# A nanobody on a glutathione S-transferase family protein

## The target and its site

The target is a glutathione S-transferase family protein from Sphingomonadales; the sequence shown may be one domain of it. Enzymes of this family typically attach glutathione to other molecules.

Target sequence: MKLYNSIGPSPRIVRMAAAEKGIALDLVEIDIMGGECRRDPYMAEVNPLGALPALETDAGQIITEVLAIGEYFEELVPSPPLIGTTPEKRAEARMWARRIDLGFATPLTLGFRAAEGRPMFEPRLIVAPEEAAPSLKAMAFWTLDFLNRQCAARDYVAGATPTMGDILLLAFVDFAKAVGMDPIGERAWLAAWHARMSARPSAAA

The site is largely helical. One helix supplies D174, F175, A178 and V179, and other helical residues include P9, R12, M33, F112, P119 and M120. E29 lies in a strand, while I7, G8 and D31 sit in loops. The surface is mostly greasy, with acidic spots at E29, D31 and D174.

The binder is a nanobody, numbered sequentially along its chain.

Starting nanobody: QVQLQESGGGLVQPGGSLRLSCAASGTDFDSFAMGWYRQAPGKERELVASILGDRFTSYAESVEGRFTISRDNVKNTLYLQMNSLKPEDTAMYYCRDYTRRSWGQGTQVTVSS

Predicted starting complex, target first:
Amino acid sequence: MKLYNSIGPSPRIVRMAAAEKGIALDLVEIDIMGGECRRDPYMAEVNPLGALPALETDAGQIITEVLAIGEYFEELVPSPPLIGTTPEKRAEARMWARRIDLGFATPLTLGFRAAEGRPMFEPRLIVAPEEAAPSLKAMAFWTLDFLNRQCAARDYVAGATPTMGDILLLAFVDFAKAVGMDPIGERAWLAAWHARMSARPSAAA
Amino acid sequence: QVQLQESGGGLVQPGGSLRLSCAASGTDFDSFAMGWYRQAPGKERELVASILGDRFTSYAESVEGRFTISRDNVKNTLYLQMNSLKPEDTAMYYCRDYTRRSWGQGTQVTVSS
């Protein structure tokens, strides 16, 4: 199956999830900096939202959104589970993934685009005013404080083993570090968790 | 203003190697991501490789396994190690700073016997 890939945190989430399950991906590189994902043929043939990544299944179906792709992978290769094996465990894993996506990844991304990333994204997207960037980043960092407190008694976000929430969190924590932020700071659980996740072979995917 | 200066191009035989460099100047150079592009005569510029921070890399399928992008944050220099060069790699090579959307002047790579 094929992944429409680029540099950045979101395509990495899919590569990591695939690597955890032993799923092989054929990577098709898309020039995100040159705006390839914002024009045809990409928008017409792959993703009309103009976003990355996109998965093309062996049957030729396009699936976008990293958490939806993670669900698809879980159906294909149930073990090791990244979402959960009972209704309650699946609900919990999904709850944590949504908390991280909405509370950390989204405001972090919006804050980045409004400030450091503005030259790259402003020509292509609606970006928030630059004055909003500190508040958006503060919302993201509050979610890191919340995770650091709530997860303190366990090795991973939702329990004893990693789920999609952990992969999502690692990709965006690493992105924040790469663009000059300090998401770890004094957050002891997050530091230990980051070391555990980074030691996994899939972290290199 | 930040200026980018490519170097290391030249004439090489098929199967040969070259190492391109892209030096960045300016006191505020702090690009989160950089890339290498190439343009062959009569063709559009195409992405060759990208790097986020100092270690997260991505490559065009046509160069995967043959080219390596790297970055020295102390020297503010971007590199492209090009191995197993083919005539199809003949192009003007440009570096790009994603943060500032700036381009270098280019360095010519010619692969012919």
């Amino acid at each position: 199956m094929k992944l429409y890939n680029s540099i950045g945190p979101s395509p990495r989430i899919v590569r990591m999830a695939a690597a955890e399950k032993g799923i092989a991906l054929d990577l098709v590189e898309i020039d995100i900096m040159g705006g390839e994902c914002r024009r045809d043929p990409y928008m017409a043939e792959v993703n009309p939202l103009g976003a990355l990544p996109a998965l093309e299944t062996d049957a030729g179906q396009i699936i976008t959104e990293v958490l939806a792709i993670g669900e698809y992978f879980e159906e294909l290769v149930p073990s090791p589970p990244l979402i959960g094996t009972t209704p309650e465990k699946r609900a919990e894993a999904r709850m944590w993934a949504r908390r991280i996506d909405l509370g950390f990844a989204t405001p972090l991304t919006l804050g980045f685009r409004a400030a450091e990333g503005r030259p790259m994204f402003e020509p292509r997207l609606i970006v928030a005013p630059e004055e909003a960037a500190p508040s958006l980043k503060a919302m993201a960092f509050w979610t890191l404080d919340f995770l650091n407190r709530q997860c303190a008694a366990r090795d991973y976000v939702a329990g004893a083993t990693p789920t999609m929430g952990d992969i999502l969190l690692l990709a965006f924590v690493d992105f924040a570090k790469a663009v000059g932020m300090d998401p770890i700071g004094e957050r002891a659980w997050l530091a230990a968790w980051h070391a555990r996740m980074s030691a996994r072979p899939s972290a290199a995917a | 203003q930040v200026q980018l200066q490519e170097s290391g191009g030249g004439l090489v035989q098929p199967g040969g190697s070259l190492r391109l460099s892209c030096a960045a100047s300016g006191t505020d150079f702090d690009s989160f991501a950089m890339g290498w592009y190439r343009q062959a005569p009569g063709k559009e510029r195409e992405l060759v490789a990208s790097i986020l921070g100092d270690r997260f890399t991505s490559y065009a399928e046509s160069v995967e396994g043959r080219f390596t992008i790297s970055r020295d944050n102390v020297k503010n220099t971007l590199y492209l190690q090009m191995n197993s060069l083919k005539p199809e790699d003949t192009a003007m090579y440009y570096c790009r700073d994603y943060t500032r959307r700036s381009w270098g002047q280019g360095t010519q790579v010619t692969v012919s016997s």

In its modelled complex, CDR1 places F32 against F112, M120 and V179. From the framework, Y37 hydrogen-bonds to D31, and L47 lies against the same residue. CDR2 sets S50, L52 and S58 against I7, with S58 also hydrogen-bonding to E29, while F56 meets D174. In CDR3, Y98 covers M33 and M120.

Structures and binding outcomes alike are computed estimates, drawn from predicted interfaces; nothing here has been measured, and whether any of these designs binds is unknown. Each candidate is compared with the incumbent, the best design so far.

## The I7 contact and the loop edges

S50F + T99I yields a binder that, by prediction, grips the target far less firmly than the starting design. In the incumbent, S50 of CDR2 rests on I7, and T99 of CDR3 only grazes E116 and P119. The model settles on no reliable placement for the variant, so its new contacts cannot be read. Phenylalanine is much larger than serine and may crowd I7, but T99I could share the blame. The starting design stays the incumbent.

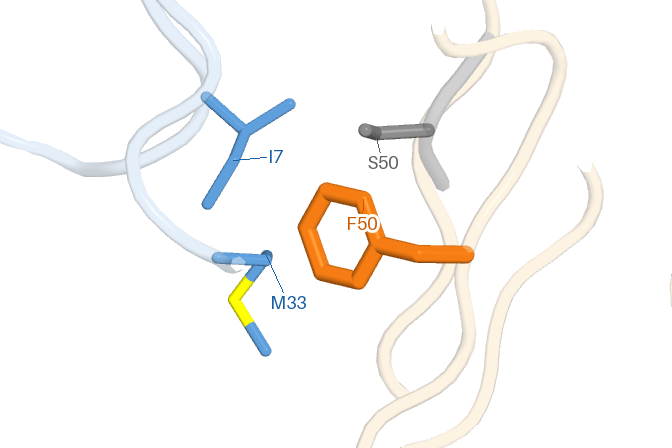
Close-up of S50F with target residues I7 and M33; the old side chain is gray, the new one orange and the target blue. Only one of the repeated predictions is pictured each time, with dashes for its possible hydrogen bonds; the discussion ignores those that don't recur across predictions.

Introducing Y59W + R100S is predicted to raise binding to the target. Y59, in CDR2, makes only marginal contact with E29, and W59 does the same. Position 100, in CDR3, has no steady contact before or after. The contacts therefore do not explain the gain, and the two swaps cannot be separated. Both are carried forward.

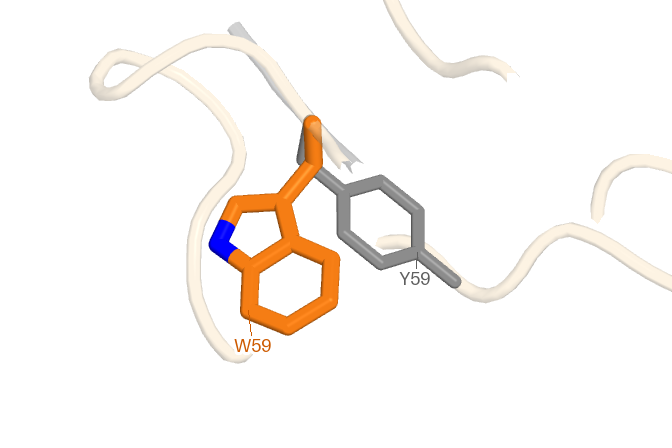
Close-up of Y59W, with no target residue near enough to be drawn.

## The F112 and M120 surface, with the E29 edge

Against the target, the F32M variant is predicted to perform about on par with the incumbent. Both F32 and M32 in CDR1 lie against F112, E116, M120 and V179. Methionine is flexible and nonpolar, which may be why it can replace the aromatic ring on this greasy patch. With no clear gain, F32 is kept.

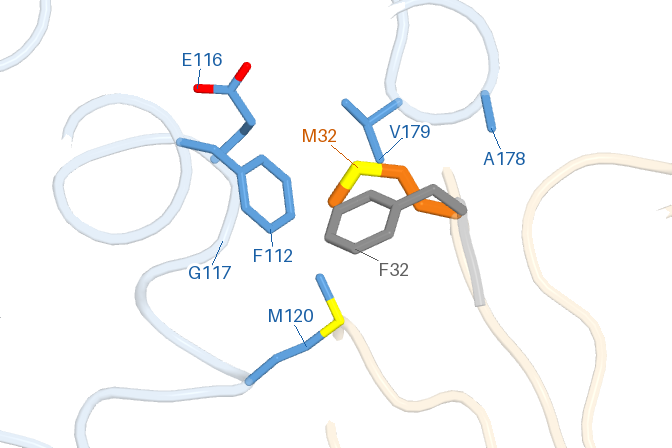
Close-up of F32M with target residues F112, E116, G117, M120, A178 and V179.

In the G53D + S58G variant, the binder's hold on the target is predicted to be much weaker. Both positions are in CDR2. G53 sits at the margin of A178, while S58 touches I7 and hydrogen-bonds to E29. The variant has no dependable modelled pose. Glycine has no side chain with which to keep the bond to E29, a likely handicap, though G53D may also contribute. The incumbent stands.

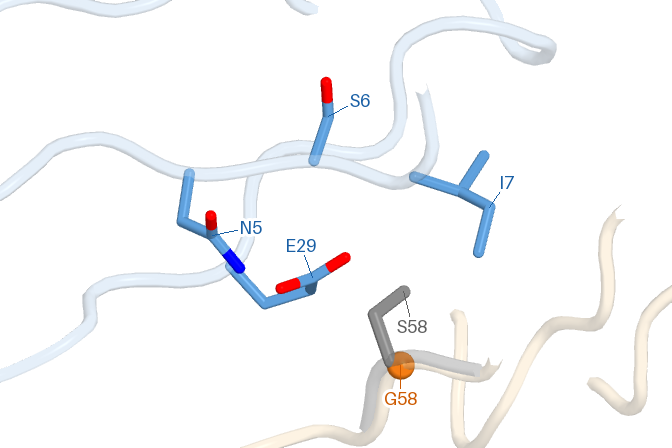
Close-up of S58G, laid onto the earlier design's pose, with target residues N5, S6, I7 and E29.

The complex formed by the target and the binder bearing Y98L is likely much looser than with the incumbent, according to the model. Y98 of CDR3 lies over M33, and the variant's own placement is unresolved. This is a lone swap, so the predicted loss belongs to it. Leucine is greasy but lacks tyrosine's broad aromatic ring, which may be what M33 needs. Y98 stays.

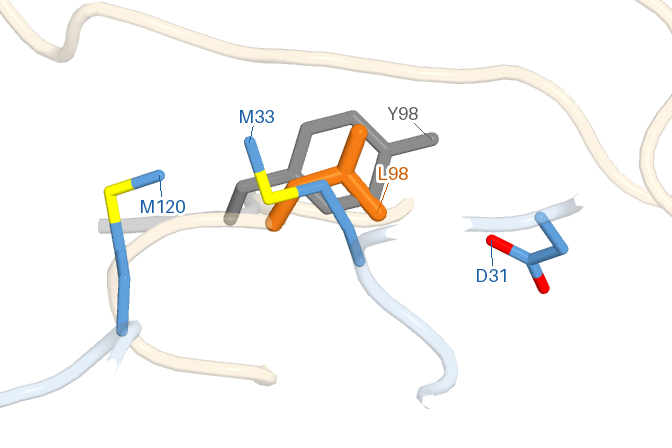
Close-up of Y98L, laid onto the earlier design's pose, with target residues D31, M33 and M120.

Seemingly, the F32I variant's predicted affinity for the target, compared with that of the incumbent, is higher. I32 keeps all four of F32's neighbors: F112, E116, M120 and V179. Elsewhere, the side chain of R101 in CDR3 gains a hydrogen bond to the backbone of P119. That bond may contribute; the contacts at position 32 do not explain the gain, since M32 had the same ones. F32I joins the incumbent.

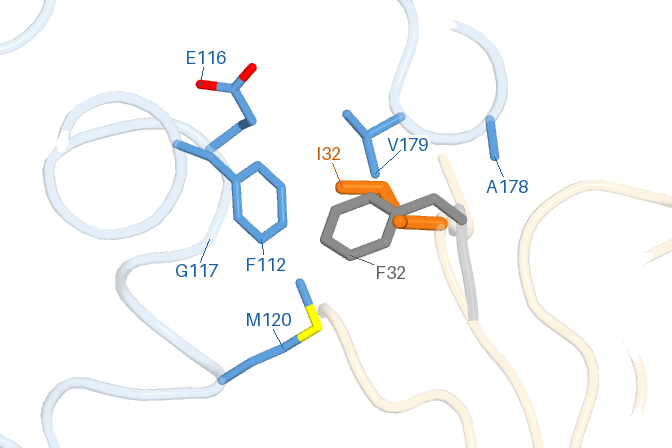
Close-up of F32I with target residues F112, E116, G117, M120, A178 and V179.

Y98H yields a binder that is predicted to grip the target far less firmly than the incumbent. Y98 now covers both M33 and M120, and the histidine variant gives no trustworthy pose. Histidine is aromatic, but its ring is smaller and more polar than tyrosine's, probably a poorer partner for two methionines. Y98 is retained.

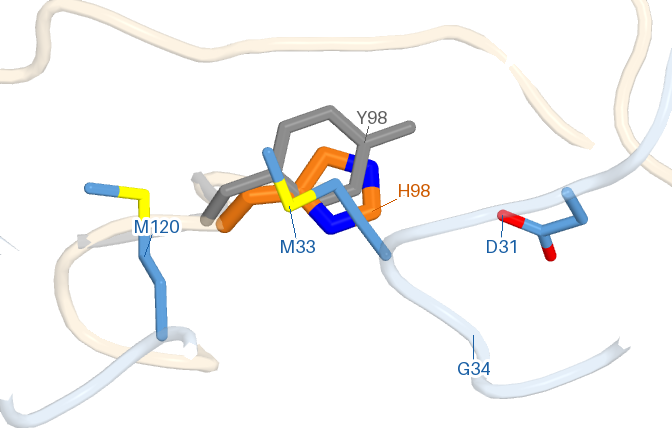
Close-up of Y98H, laid onto the earlier design's pose, with target residues D31, M33, G34 and M120.

## S58 between I7 and E29

Introducing I51L + S58T is predicted to lower binding to the target sharply. I51 only skims I7, while S58 touches I7 and hydrogen-bonds to E29. No reliable arrangement emerges for the variant. Threonine keeps a hydroxyl but adds a methyl group, so space may be short here; I51L clouds that reading. Neither swap is kept.

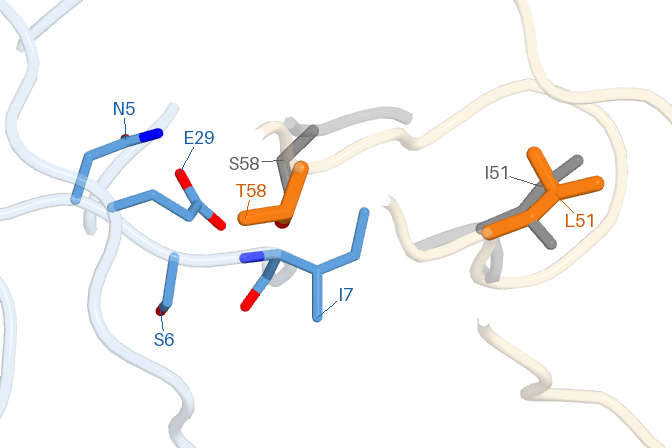
Close-up of S58T, made with I51L and laid onto the earlier design's pose, with target residues N5, S6, I7 and E29.

Against the target, the T57V + S58H variant is predicted to perform far worse than the incumbent. T57 has only a fringe contact with I7, so S58, with its E29 bond, is the more engaged of the two. The model again fails to fix the binder in place. Histidine's bulk is a plausible problem beside I7, but the pair was not split. The incumbent is unchanged.

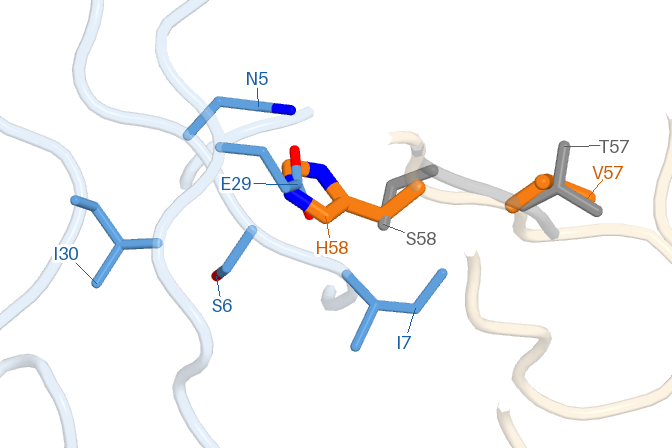
Close-up of S58H, made with T57V and laid onto the earlier design's pose, with target residues N5, S6, I7, E29 and I30.

In the S58L variant, the binder's hold on the target is predicted to be much weaker. Here position 58 changes alone, so the loss is its own. The pose is uncertain, but leucine is larger than serine and cannot hydrogen-bond to E29 through its side chain. Either difference could matter. S58 remains.

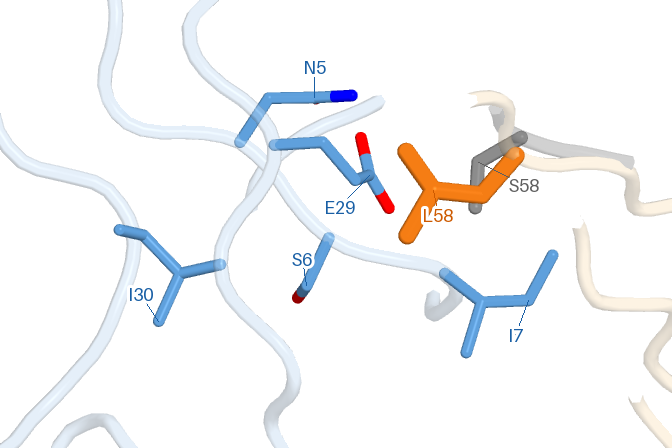
Close-up of S58L, laid onto the earlier design's pose, with target residues N5, S6, I7, E29 and I30.

## CDR2 against the D174 to A178 helix

The complex formed by the target and the binder bearing R55I + T99V is likely tighter than with the incumbent, the model suggests. R55 of CDR2 merely brushes D174, whereas I55 lies against D174 and A178. In CDR3, V99 turns T99's light touch on P119 and M120 into fuller contact. F56 also gains I7, G8 and P9, while I32 loses M120. Added greasy contact is a reasonable explanation, but the credit cannot be divided. Both swaps are carried forward.

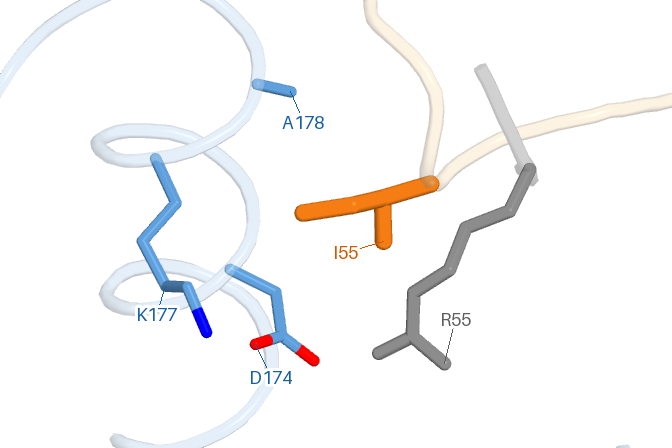
Close-up of R55I with target residues D174, K177 and A178.

Seemingly, the L52Y + I55M variant's predicted affinity for the target, compared with that of the incumbent, is far lower. L52 nestles against I7 and F175, and I55 against D174 and A178; the variant's pose is too uncertain to show what replaces these contacts. Tyrosine may be too large for leucine's place, though I55M could also do harm. The incumbent holds.

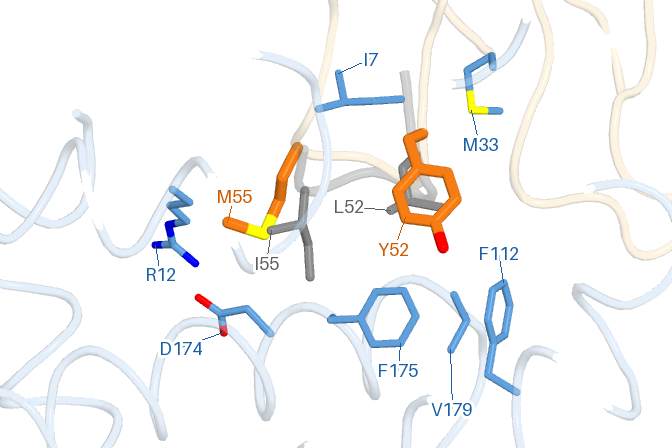
Close-up of L52Y and I55M with target residues I7, R12, M33, F112, D174, F175 and V179.

F56L yields a binder that is predicted to grip the target far less firmly than the incumbent. F56 touches I7, G8, P9, R12, D174, F175 and A178; L56 keeps only A178. I55 also loses D174, and L52's new contact with V179 does not make up the difference. As a lone swap, this ties the loss to position 56, where leucine is probably too small to span the same surface. F56 stays.

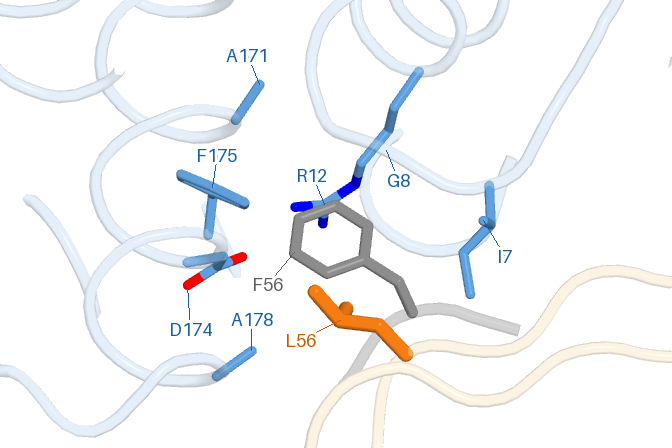
Close-up of F56L with target residues I7, G8, R12, A171, D174, F175 and A178.

Introducing F56V + R101I is predicted to lower binding to the target greatly. The binder adopts a different pose, in which V56 has only slight contact with M33. I101 meets E130 and cannot make R101's side-chain hydrogen bond to the backbone of P119. Valine's small size and the loss of that bond may both count, but their shares are unknown. Neither swap is adopted.

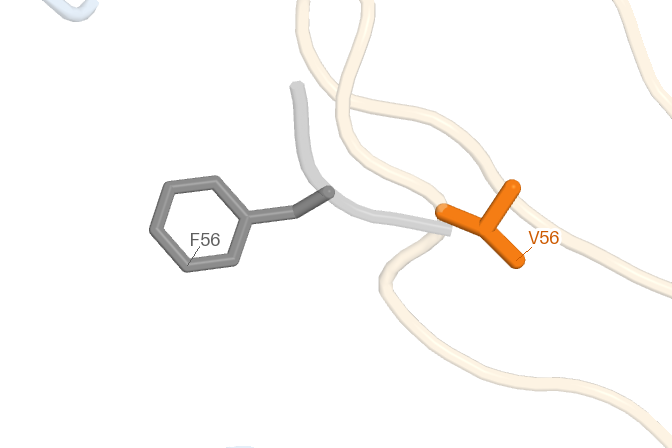
Close-up of F56V, with the old binder laid onto the new pose and no target residue near enough to be drawn.

Against the target, the F56N + Y98F variant is predicted to perform far worse than the incumbent. N56 hydrogen-bonds to R15 and to the backbone of I7 and G8, but of F56's broad contacts it keeps only the one with I7. F98 holds M33 and gains I7, yet gives up M120. L47 gains E29, while I55 loses D174, S58 loses I7 and V99 loses P119. The new polar bonds seemingly do not repay the lost greasy contact. The incumbent is kept.

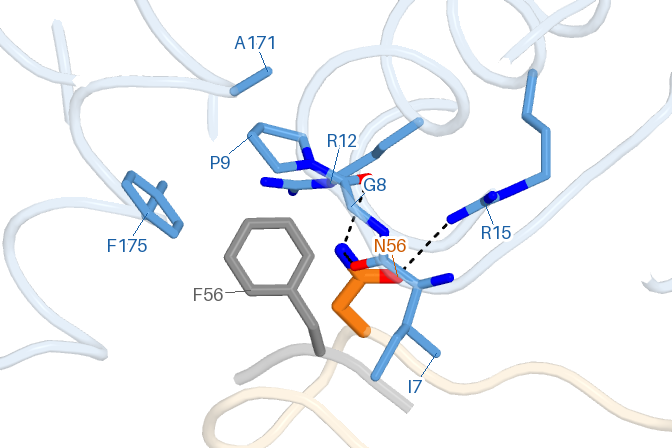
Close-up of F56N with target residues I7, G8, P9, R12, R15, A171 and F175.

In the S50D + G53A variant, the binder's hold on the target is predicted to be much weaker. S50 rests on I7, and G53 just reaches A178; no settled pose shows what follows. Aspartate brings negative charge to an area that already holds acidic E29, a plausible source of repulsion, though G53A may contribute. Neither swap is carried forward.

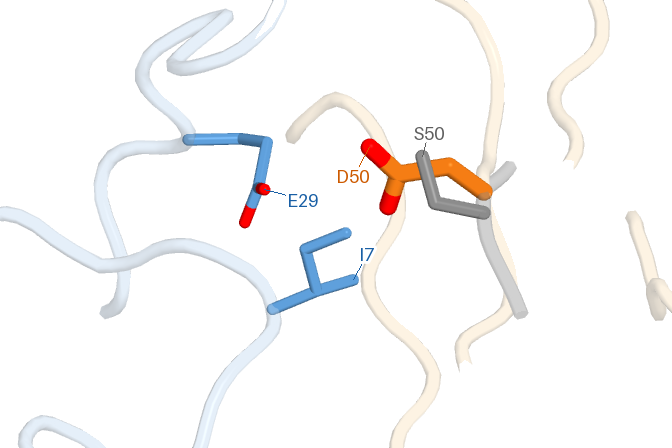
Close-up of S50D with target residues I7 and E29.

## The final design

The overall best is the incumbent carrying F32I, R55I, Y59W, T99V and R100S, predicted to bind far better than the starting design.

Final nanobody: QVQLQESGGGLVQPGGSLRLSCAASGTDFDSIAMGWYRQAPGKERELVASILGDIFTSWAESVEGRFTISRDNVKNTLYLQMNSLKPEDTAMYYCRDYVSRSWGQGTQVTVSS

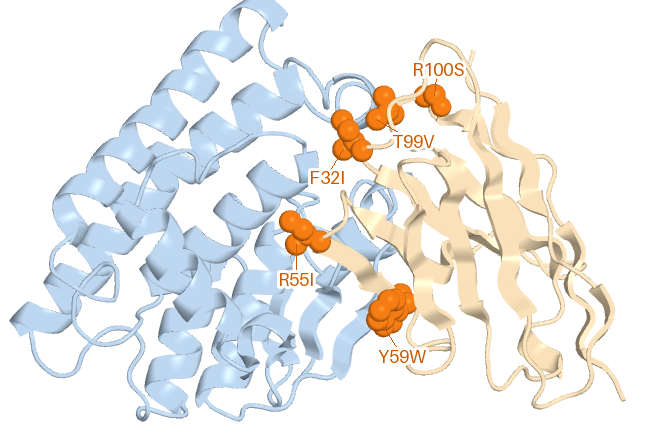
The whole final complex, with the target pale blue, the binder pale orange and the side chains that differ from the start as orange spheres.

## What this target wants from a binder

The predictions favor a broad, greasy CDR2. F56 is its centerpiece, reaching from I7 to A178, and should stay a large aromatic: leucine alone costs much, and valine and asparagine also fail, though in company. Isoleucine at 55 suits D174 and A178, and leucine at 52 suits I7 and F175, but neither was tested alone.

Beside I7 and E29, the predictions favor serine at 58. Leucine fails there by itself; glycine, threonine and histidine fail alongside other swaps. Position 50 seems to want something small and uncharged, on the less certain evidence of two paired swaps.

At 98, tyrosine is the safest choice over M33 and M120, since leucine and histidine each fail alone. Position 32 is more forgiving: phenylalanine and methionine appear equivalent, and isoleucine better. Valine at 99 and arginine at 101 both engage P119, but their separate worth is unproven. Y37 and L47, which meet D31, were never varied, so keeping them is simply prudent.

What to avoid, then, is shrinking F56, replacing Y98, altering S58, or placing bulk or negative charge at position 50.